# Minibinder variants against a DUF541 domain-containing protein

The target is a DUF541 domain-containing protein from Streptomycetaceae; the sequence used here may be one domain of it. The binding site consists mostly of β-strands, together with nearby loops and part of a helix. The binder is a helical minibinder of 75 residues.

Target sequence: MTTYVITVPGTFTGGIEADTRARLGRALRPADPHETDLGSAEDLDTVNVNEDGTFTLHLTVEADNNKHAEQEARRLADEALRTVGLDENTAPLGPAVITGIDSQVH

Starting binder sequence: SRARIEAQGRRAAESVLKNVDDLTPGWQKLILEEYKRLAKRIYSPEYMAIYSPETRALLEKLWERMEEVERELNQ

Predicted starting complex, target first:
């Protein structure tokens, strides 16, 4: 079992409201990390949105191989998008990519 | 956790090398920016001392591919 940090790229075709972005970040963090008065800072680490509407999602998943990790991250991203009212038409996603080395201190 | 760092470097490099060609140029730019931020740790002396020769070779391929992607994006 390995902890993967995965980036899922996508595009908000009609843009995204700040409240929806914050809700998306919270939906992508199912286990505590500690929610703070500055929850937007944690949302920026989890969801990064560019001026052209492209975005990245950062997920941490436990899996036994790359393929399962990528699949699980994509599943979680799709689920989180649906939870906040987005879908393939409003927030199409690209392939998941493993981009991170887990933190041993946490 | 030497084995864990080794596996993470190898697995990330394998994933990026496999998938980067399937991304649009716009998404490639996002991945490249992420990679540049992470490269400080990935290629740090502390981590490089841990990697096997096989993983170092893979990470050198990743470095070369990311430089190539950057050149293509700057055209």
């Amino acid at each position: 079992m390995t902890t993967y940090v995965i980036t899922v790229p996508g595009t908000f075709t009609g843009g995204i409201e700040a409240d929806t972005r914050a809700r998306l970040g919270r939906a992508l963090r199912p286990a505590d990390p500690h929610e703070t008065d500055l929850g937007s800072a944690e949302d920026l680490d989890t969801v990064n949105v560019n001026e052209d509407g492209t975005f990245t999602l950062h997920l941490t998943v436990e899996a036994d191989n790359n393929k399962h990790a990528e699949q699980e991250a994509r599943r979680l991203a799709d689920e989180a998008l649906r939870t906040v009212g987005l879908d393939e038409n409003t927030a199409p996603l690209g392939p998941a990519v493993i981009t991170g080395i887990d933190s041993q201190v946490h | 956790s030497r084995a864990r760092i080794e596996a993470q470097g190898r697995r990330a490099a394998e994933s990026v090398l496999k998938n980067v060609d399937d991304l649009t140029p716009g998404w490639q730019k996002l991945i490249l920016e992420e990679y540049k931020r992470l490269a400080k740790r990935i290629y740090s002396p502390e981590y490089m001392a841990i990697y096997s020769p096989e993983t170092r070779a893979l990470l050198e391929k990743l470095w070369e591919r990311m430089e190539e992607v950057e050149r293509e994006l700057n055209q």

Every structure and binding effect described here is computed, not measured. Each variant is made from the best design so far and compared with it.

## Q8E and R11A

Both changes lie in binder helix 1. Gln8 rests against target Ile101 and hydrogen bonds to the backbone of Asp102. Arg11 reaches target Thr2, Tyr4 and Asn66. Predicted affinity for this variant goes up sharply, and both changes are carried forward.

Glu8 lies against target Gly100 and Ile101 and hydrogen bonds to the Ile101 backbone. Ala11 meets target Ile98, and binder Glu14 gains a hydrogen bond to target Asn66. Removing the long arginine may let the helix settle closer to the strand, although neither change can be credited alone.

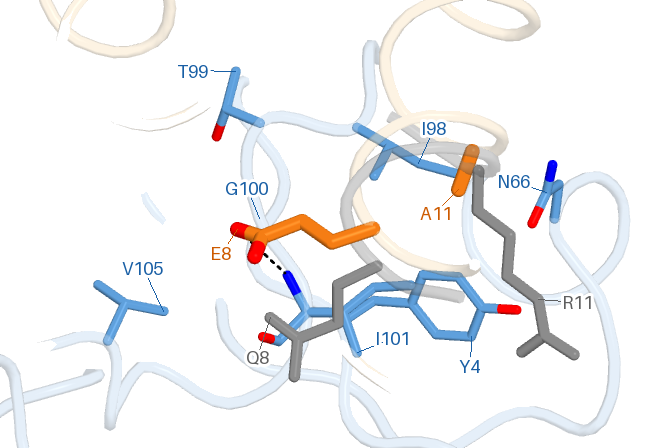
Q8E and R11A, with old side chains in gray, new ones in orange and target residues, including Tyr4, Asn66, Ile98 and Ile101, in blue. Each close-up shows one of several predicted models, with close polar atoms joined by dashes; the text counts only contacts that most of the models share.

## I31M

Ile31, in binder helix 2, touches target Pro9 and Val97. In the model, I31M is a probable impairment, so isoleucine stays.

Methionine keeps the Val97 contact but trades Pro9 for target Thr7, and binder Glu8 loses its hydrogen bond to the target backbone. A compact, branched side chain may fit here better than a long, flexible one.

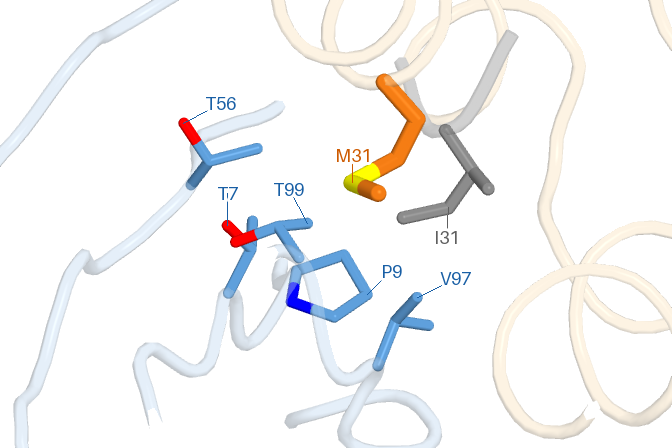
I31M near target Thr7, Pro9 and Val97.

## A11H

Ala11, in binder helix 1, sits against target Ile98. With histidine in its place, binding is predicted to be much weaker than for the best design so far, and the change is dropped.

The variant cannot be placed reliably on the target, so its contacts are unknown. One plausible reading is that a ring does not fit where the alanine methyl group sits.

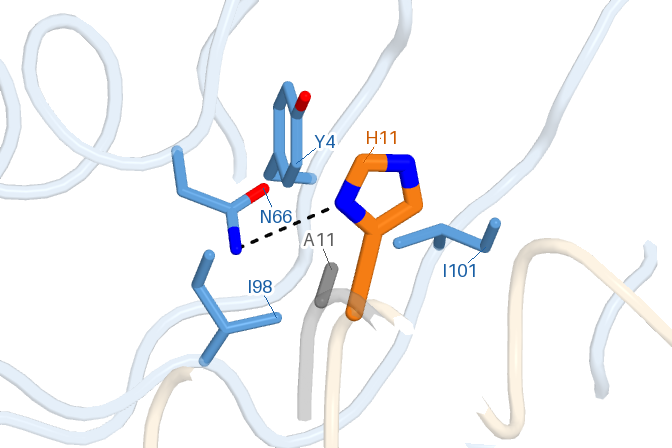
A11H with target Tyr4, Asn66, Ile98 and Ile101.

## W63R

Trp63 lies in binder helix 4 and has no consistent contact with the target. W63R is predicted to be favorable for binding and is carried forward.

Arg63 also stays clear of the target, and the only added contact is between binder Ala11 and target Ile101. The contacts do not really explain the gain, which could be an indirect effect on the binder's helices.

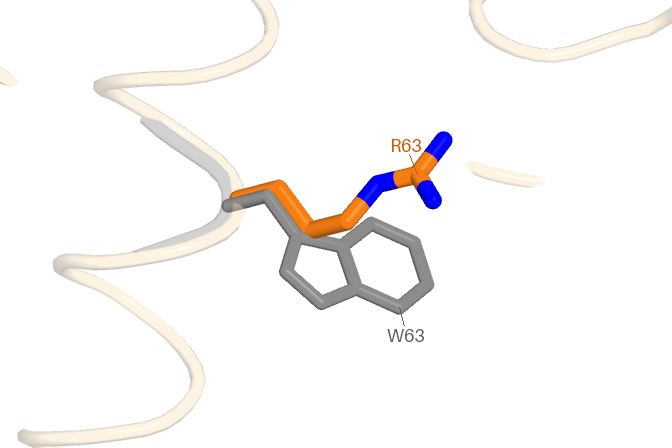
W63R, with no target residue close enough to be drawn.

## L30H and R41H

In binder helix 2, Leu30 lies across target Thr54, Phe55 and Thr56, while Arg41 only grazes target Thr99 and Gly100. Predicted affinity for the double histidine variant goes down sharply, and neither change is kept.

His30 retains the leucine's partners and adds hydrogen bonds to target Asn50 and Thr54. His41 touches the target's Leu38. Binder Trp27 and Ile31 lose contact with target Pro92 and Pro9, respectively, so the new bonds may come at the cost of neighboring packing. Either change could be responsible.

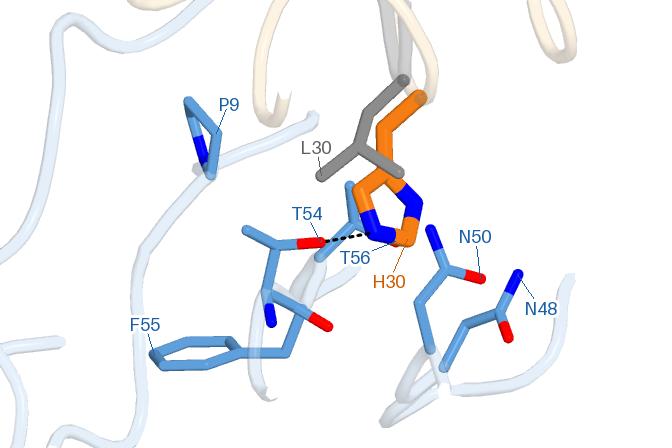
L30H among target Asn50, Thr54, Phe55 and Thr56.

## L30K

This variant alters only binder Leu30, which covers target Thr54 through Thr56. Against this target, L30K is computed to be a probable impairment, and leucine stays.

Lys30 hydrogen bonds to target Asn48 and Asn50 and still touches Thr56, but leaves Thr54 and Phe55. Surface hydrogen bonds compete with water and may not repay the cost of holding a long, charged side chain in place.

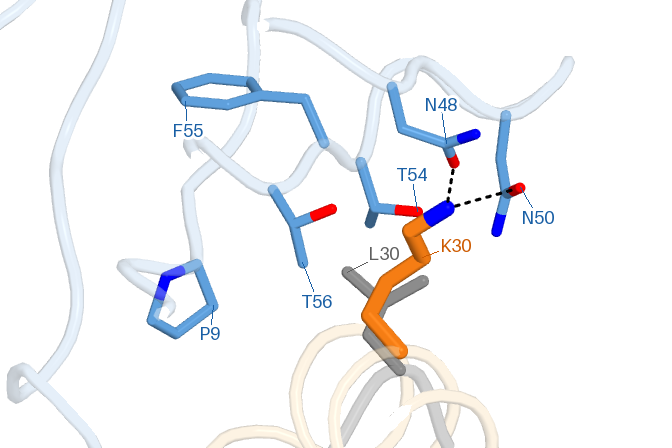
L30K with target Asn48, Asn50, Thr54 and Thr56.

## E8Y and L38Y

Binder Glu8 contacts target Gly100 and Ile101, with a hydrogen bond to the Ile101 backbone. Binder Leu38, in helix 2, touches target Thr99. With tyrosine at both positions, predicted binding is greatly weakened relative to the best design so far, which is retained.

Tyr8 keeps the same neighbors but bonds to the backbone of target Thr99 instead, and Tyr38 also rests on Thr99. Two large rings may crowd this strand, or the loss of glutamate may be the main cost.

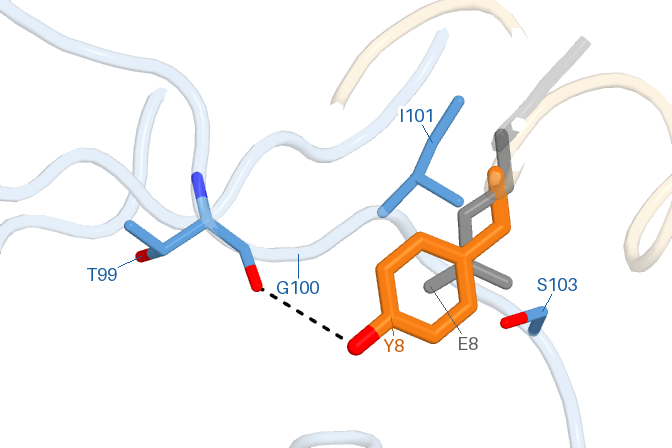
E8Y beside target Thr99, Gly100 and Ile101.

## E8M

Here methionine replaces binder Glu8, the partner of target Gly100 and Ile101, with no other change. E8M is predicted to be strongly unfavorable for binding and is not kept.

Met8 touches only Ile101, without the backbone hydrogen bond, and binder Ala11 loses its contact with that residue. Methionine has a similar reach to glutamate, which suggests that the carboxylate matters more than length.

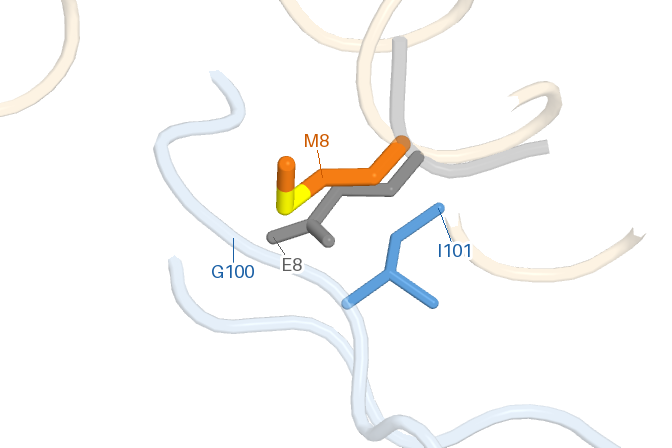
E8M beside target Gly100 and Ile101.

## S15F

Ser15, in binder helix 1, nestles against target Ile98 and hydrogen bonds to both its backbone and target Glu70. Predicted affinity for the S15F variant falls steeply, so serine stays.

Phe15 lies over target Pro95, Ala96 and Val97, and both hydrogen bonds disappear. Binder Glu14 also loses target Asn66, and binder Val16 loses Val97, although a few contacts form elsewhere. The ring probably disrupts a close, polar fit that suits a small hydroxyl side chain.

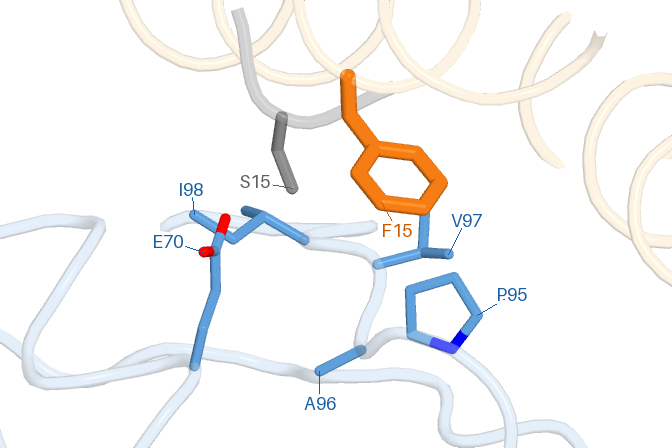
S15F with target Glu70, Pro95, Ala96, Val97 and Ile98.

## E8N and K18M

In binder helix 1, Glu8 bonds to the backbone of target Ile101, and Lys18 forms a salt bridge with target Glu70. Together, E8N and K18M are modelled as a probable large impairment, and both are dropped.

Asn8 preserves the glutamate's contacts, including the hydrogen bond, whereas Met18 has no lasting target contact. The cost may come from the missing salt bridge, the missing charge at position 8, or both.

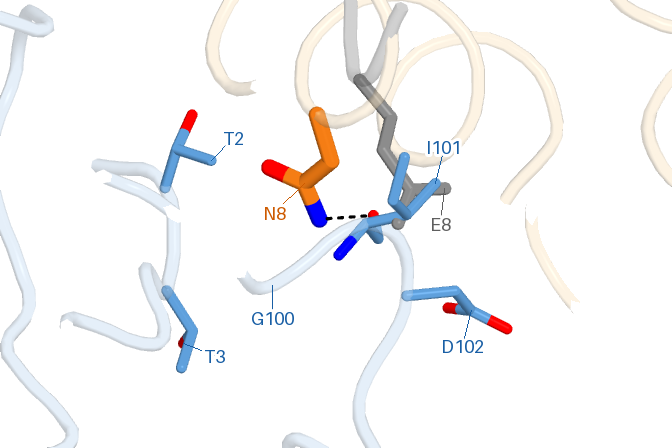
E8N near target Gly100, Ile101 and Asp102.

## K18N and L30Y

Binder Lys18 pairs with target Glu70, and binder Leu30 spans target Thr54, Phe55 and Thr56. With asparagine and tyrosine in their places, predicted binding is weakened, and the best design so far stands.

Asn18 makes no stable contact, though binder Asn19 picks up a hydrogen bond to Glu70. Tyr30 bonds to target Asn50 and leaves Phe55. As with histidine and lysine, reaching Asn50 brings no evident benefit, but the lost salt bridge may share the blame.

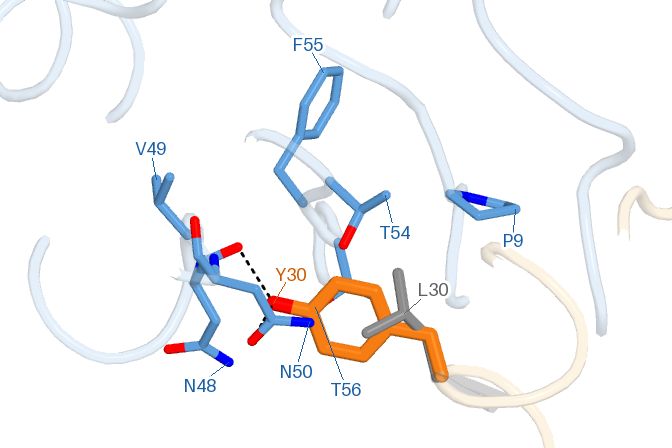
L30Y among target Asn50, Thr54, Phe55 and Thr56.

## K18E and L23M

This variant reverses the charge of binder Lys18, the partner of target Glu70. It also replaces Leu23, a binder loop residue resting on target Pro95. The pair is predicted to be favorable for binding, and both changes are carried forward.

Glu18 forms a salt bridge with target Lys67, while binder Asn19 hydrogen bonds to Glu70. Met23 reaches target Pro9 as well as Pro95. A few packing contacts lapse, including that of binder Ile31 with target Val97. The gain could reflect the new charge pairing, the wider nonpolar contact, or both.

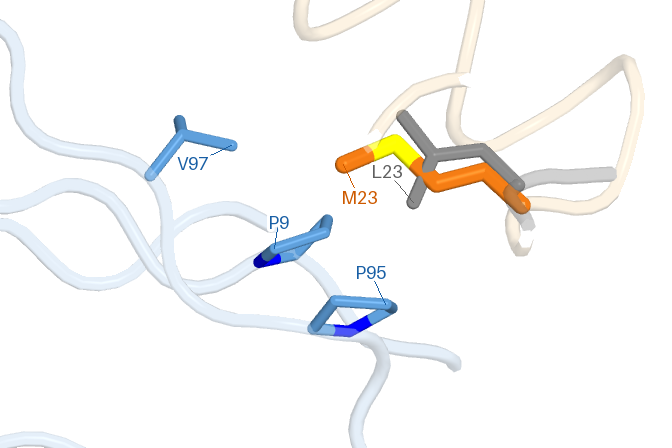
L23M with target Pro9, Pro95 and Val97.

## R4L and V16L

In binder helix 1, Arg4 lies against target Ile101 and Ser103, and Val16 touches target Val97. Predicted affinity for the double leucine variant stays about the same, and neither change is adopted.

Leu4 only brushes the target, while Leu16 keeps the Val97 contact. Both positions seem tolerant, although opposing effects could be cancelling.

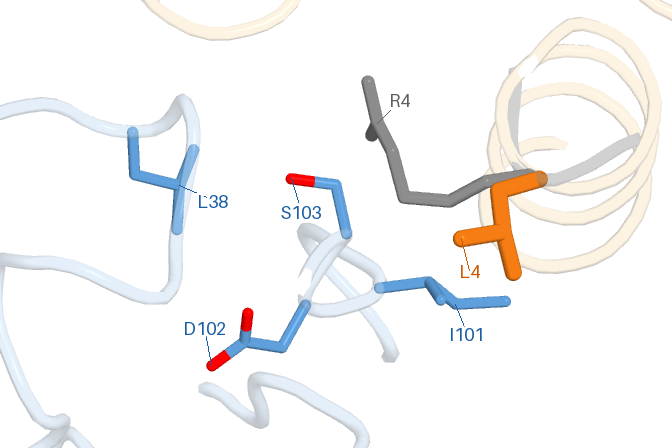
R4L near target Ile101, Asp102 and Ser103.

## E8V and L30Y

Binder Glu8 engages target Gly100 and Ile101, and binder Leu30 covers target Thr54 through Thr56. The prediction for E8V with L30Y is a probable severe impairment, so neither is kept.

Val8 touches only Ile101, and its side chain cannot hydrogen bond. Tyr30 again bonds to target Asn50 but loses Phe55 and Thr56. The result is consistent with the earlier cost of a nonpolar residue at position 8, though tyrosine may contribute.

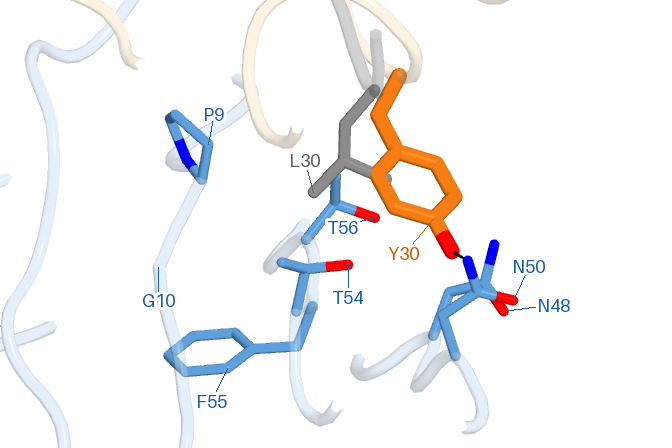
L30Y with target Pro9, Asn50, Thr54 and Thr56.

## R4L and S15F

Binder Arg4 touches target Ile101 and Ser103. Binder Ser15 sits against target Val97 and Ile98, bonding to Glu70 and the Ile98 backbone. With R4L and S15F, computed binding is far weaker than for the best design so far, and both are dropped.

Leu4 retains only Ser103. Phe15 now lies against target Asn66, Glu70 and Ile98, again without the serine's hydrogen bonds. It is the likelier cause, since S15F alone has a similarly large cost.

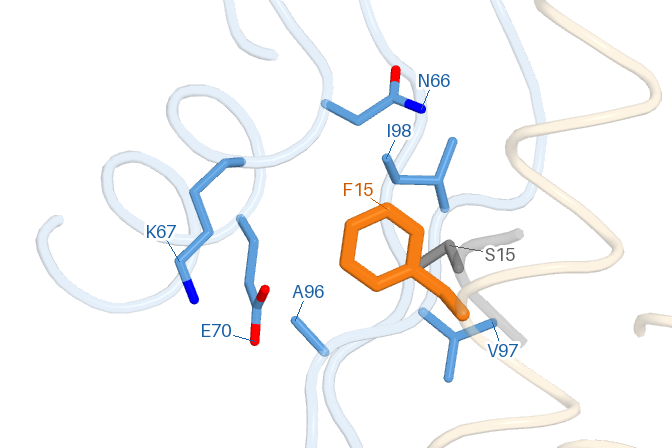
S15F near target Asn66, Glu70, Val97 and Ile98.

## V16I

Binder Val16 makes a nonpolar contact with target Val97. V16I is predicted to be roughly neutral for binding, and valine stays.

Ile16 keeps that contact, while binder Asn19 gains one with Val97 and loses its bond to target Glu70. There appears to be room for an extra carbon but little reward for it.

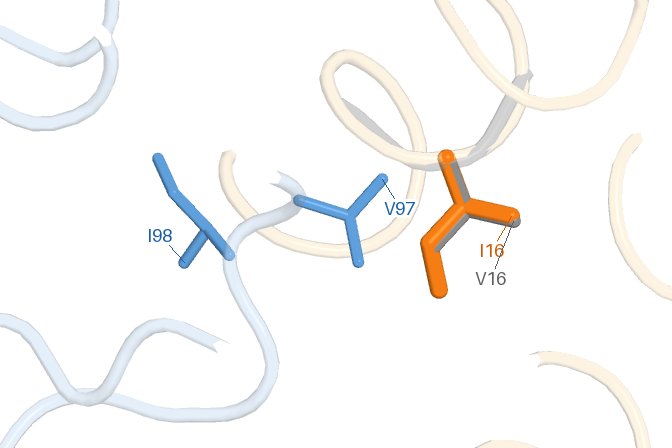
V16I beside target Val97 and Ile98.

## L30T

Threonine replaces binder Leu30 over target Thr54, Phe55 and Thr56. Predicted affinity for this variant is essentially unchanged, and leucine is retained.

Thr30 makes only glancing contacts, while binder Glu34 gains a hydrogen bond to target Thr7 and a contact with Thr99. The leucine's packing seems dispensable, so the earlier losses here may reflect the burden of larger polar side chains.

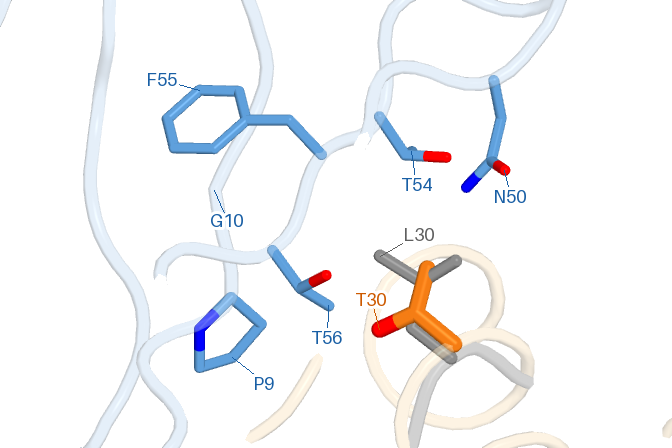
L30T with target Asn50, Thr54, Phe55 and Thr56.

## V16T and L30G

Binder Val16 touches target Val97, and binder Leu30 rests on target Thr54 through Thr56. In the model, V16T with L30G is a probable wash, and neither is adopted.

Both new residues only skim the target. Binder Ile31 gains contacts with target Thr7 and Val97, while hydrogen bonds to target Asn66 and Glu70 lapse. Neighboring packing may compensate, and neither position looks like an essential anchor.

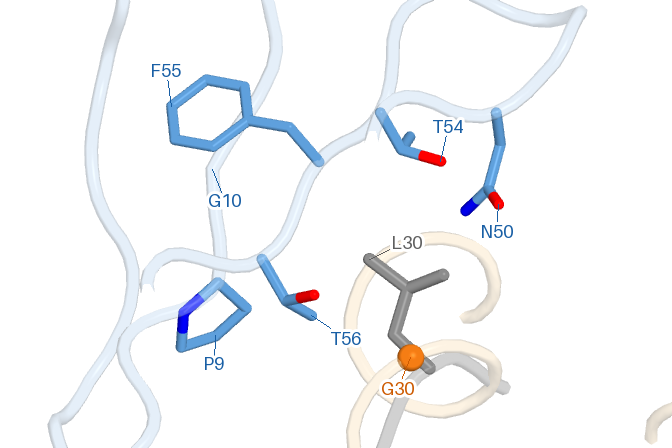
L30G near target Pro9, Thr54, Phe55 and Thr56.

## Q8E, R11A, K18E, L23M and W63R combined

The best design overall carries these five changes and is predicted to bind far better than the starting design, with a confidently modelled interface.

Final binder sequence: SRARIEAEGRAAAESVLENVDDMTPGWQKLILEEYKRLAKRIYSPEYMAIYSPETRALLEKLRERMEEVERELNQ

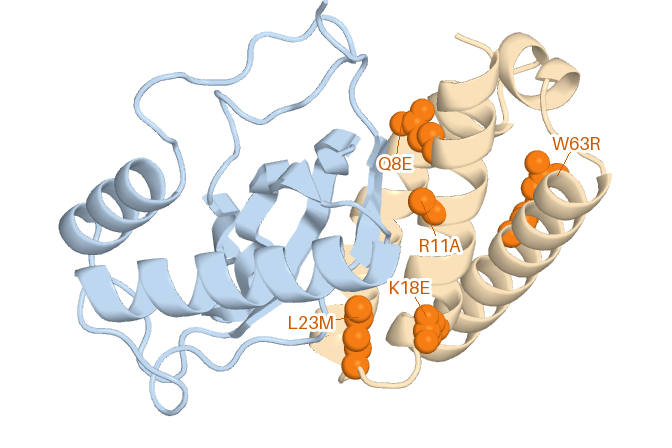
The whole final complex, with the target in pale blue, the binder in pale orange and side chains that differ from the start as orange spheres.

## What this target wants from a binder

The predictions favor a helix lying close along target Val97 to Ile101. On the binder, that means glutamate at position 8 to bond with the target backbone, a small residue such as alanine at 11, and serine at 15 to link target Ile98 and Glu70. Single changes support all three.

Binder Glu18, facing target Lys67, and Met23, against target Pro9 and Pro95, are favored as a pair. Isoleucine is preferred to methionine at binder position 31, and arginine to tryptophan at 63, away from the interface. Binder Trp27 makes extensive contact around target Pro9 to Thr11, and binder Glu34 bonds to target His58, but no variant tests either.

Binder position 16 accepts several modestly sized side chains, and position 30 accepts leucine or the smaller threonine and glycine. The predictions argue against rings at 11 or 15, nonpolar replacements for Glu8, and long or bulky polar residues at 30, even when they add hydrogen bonds.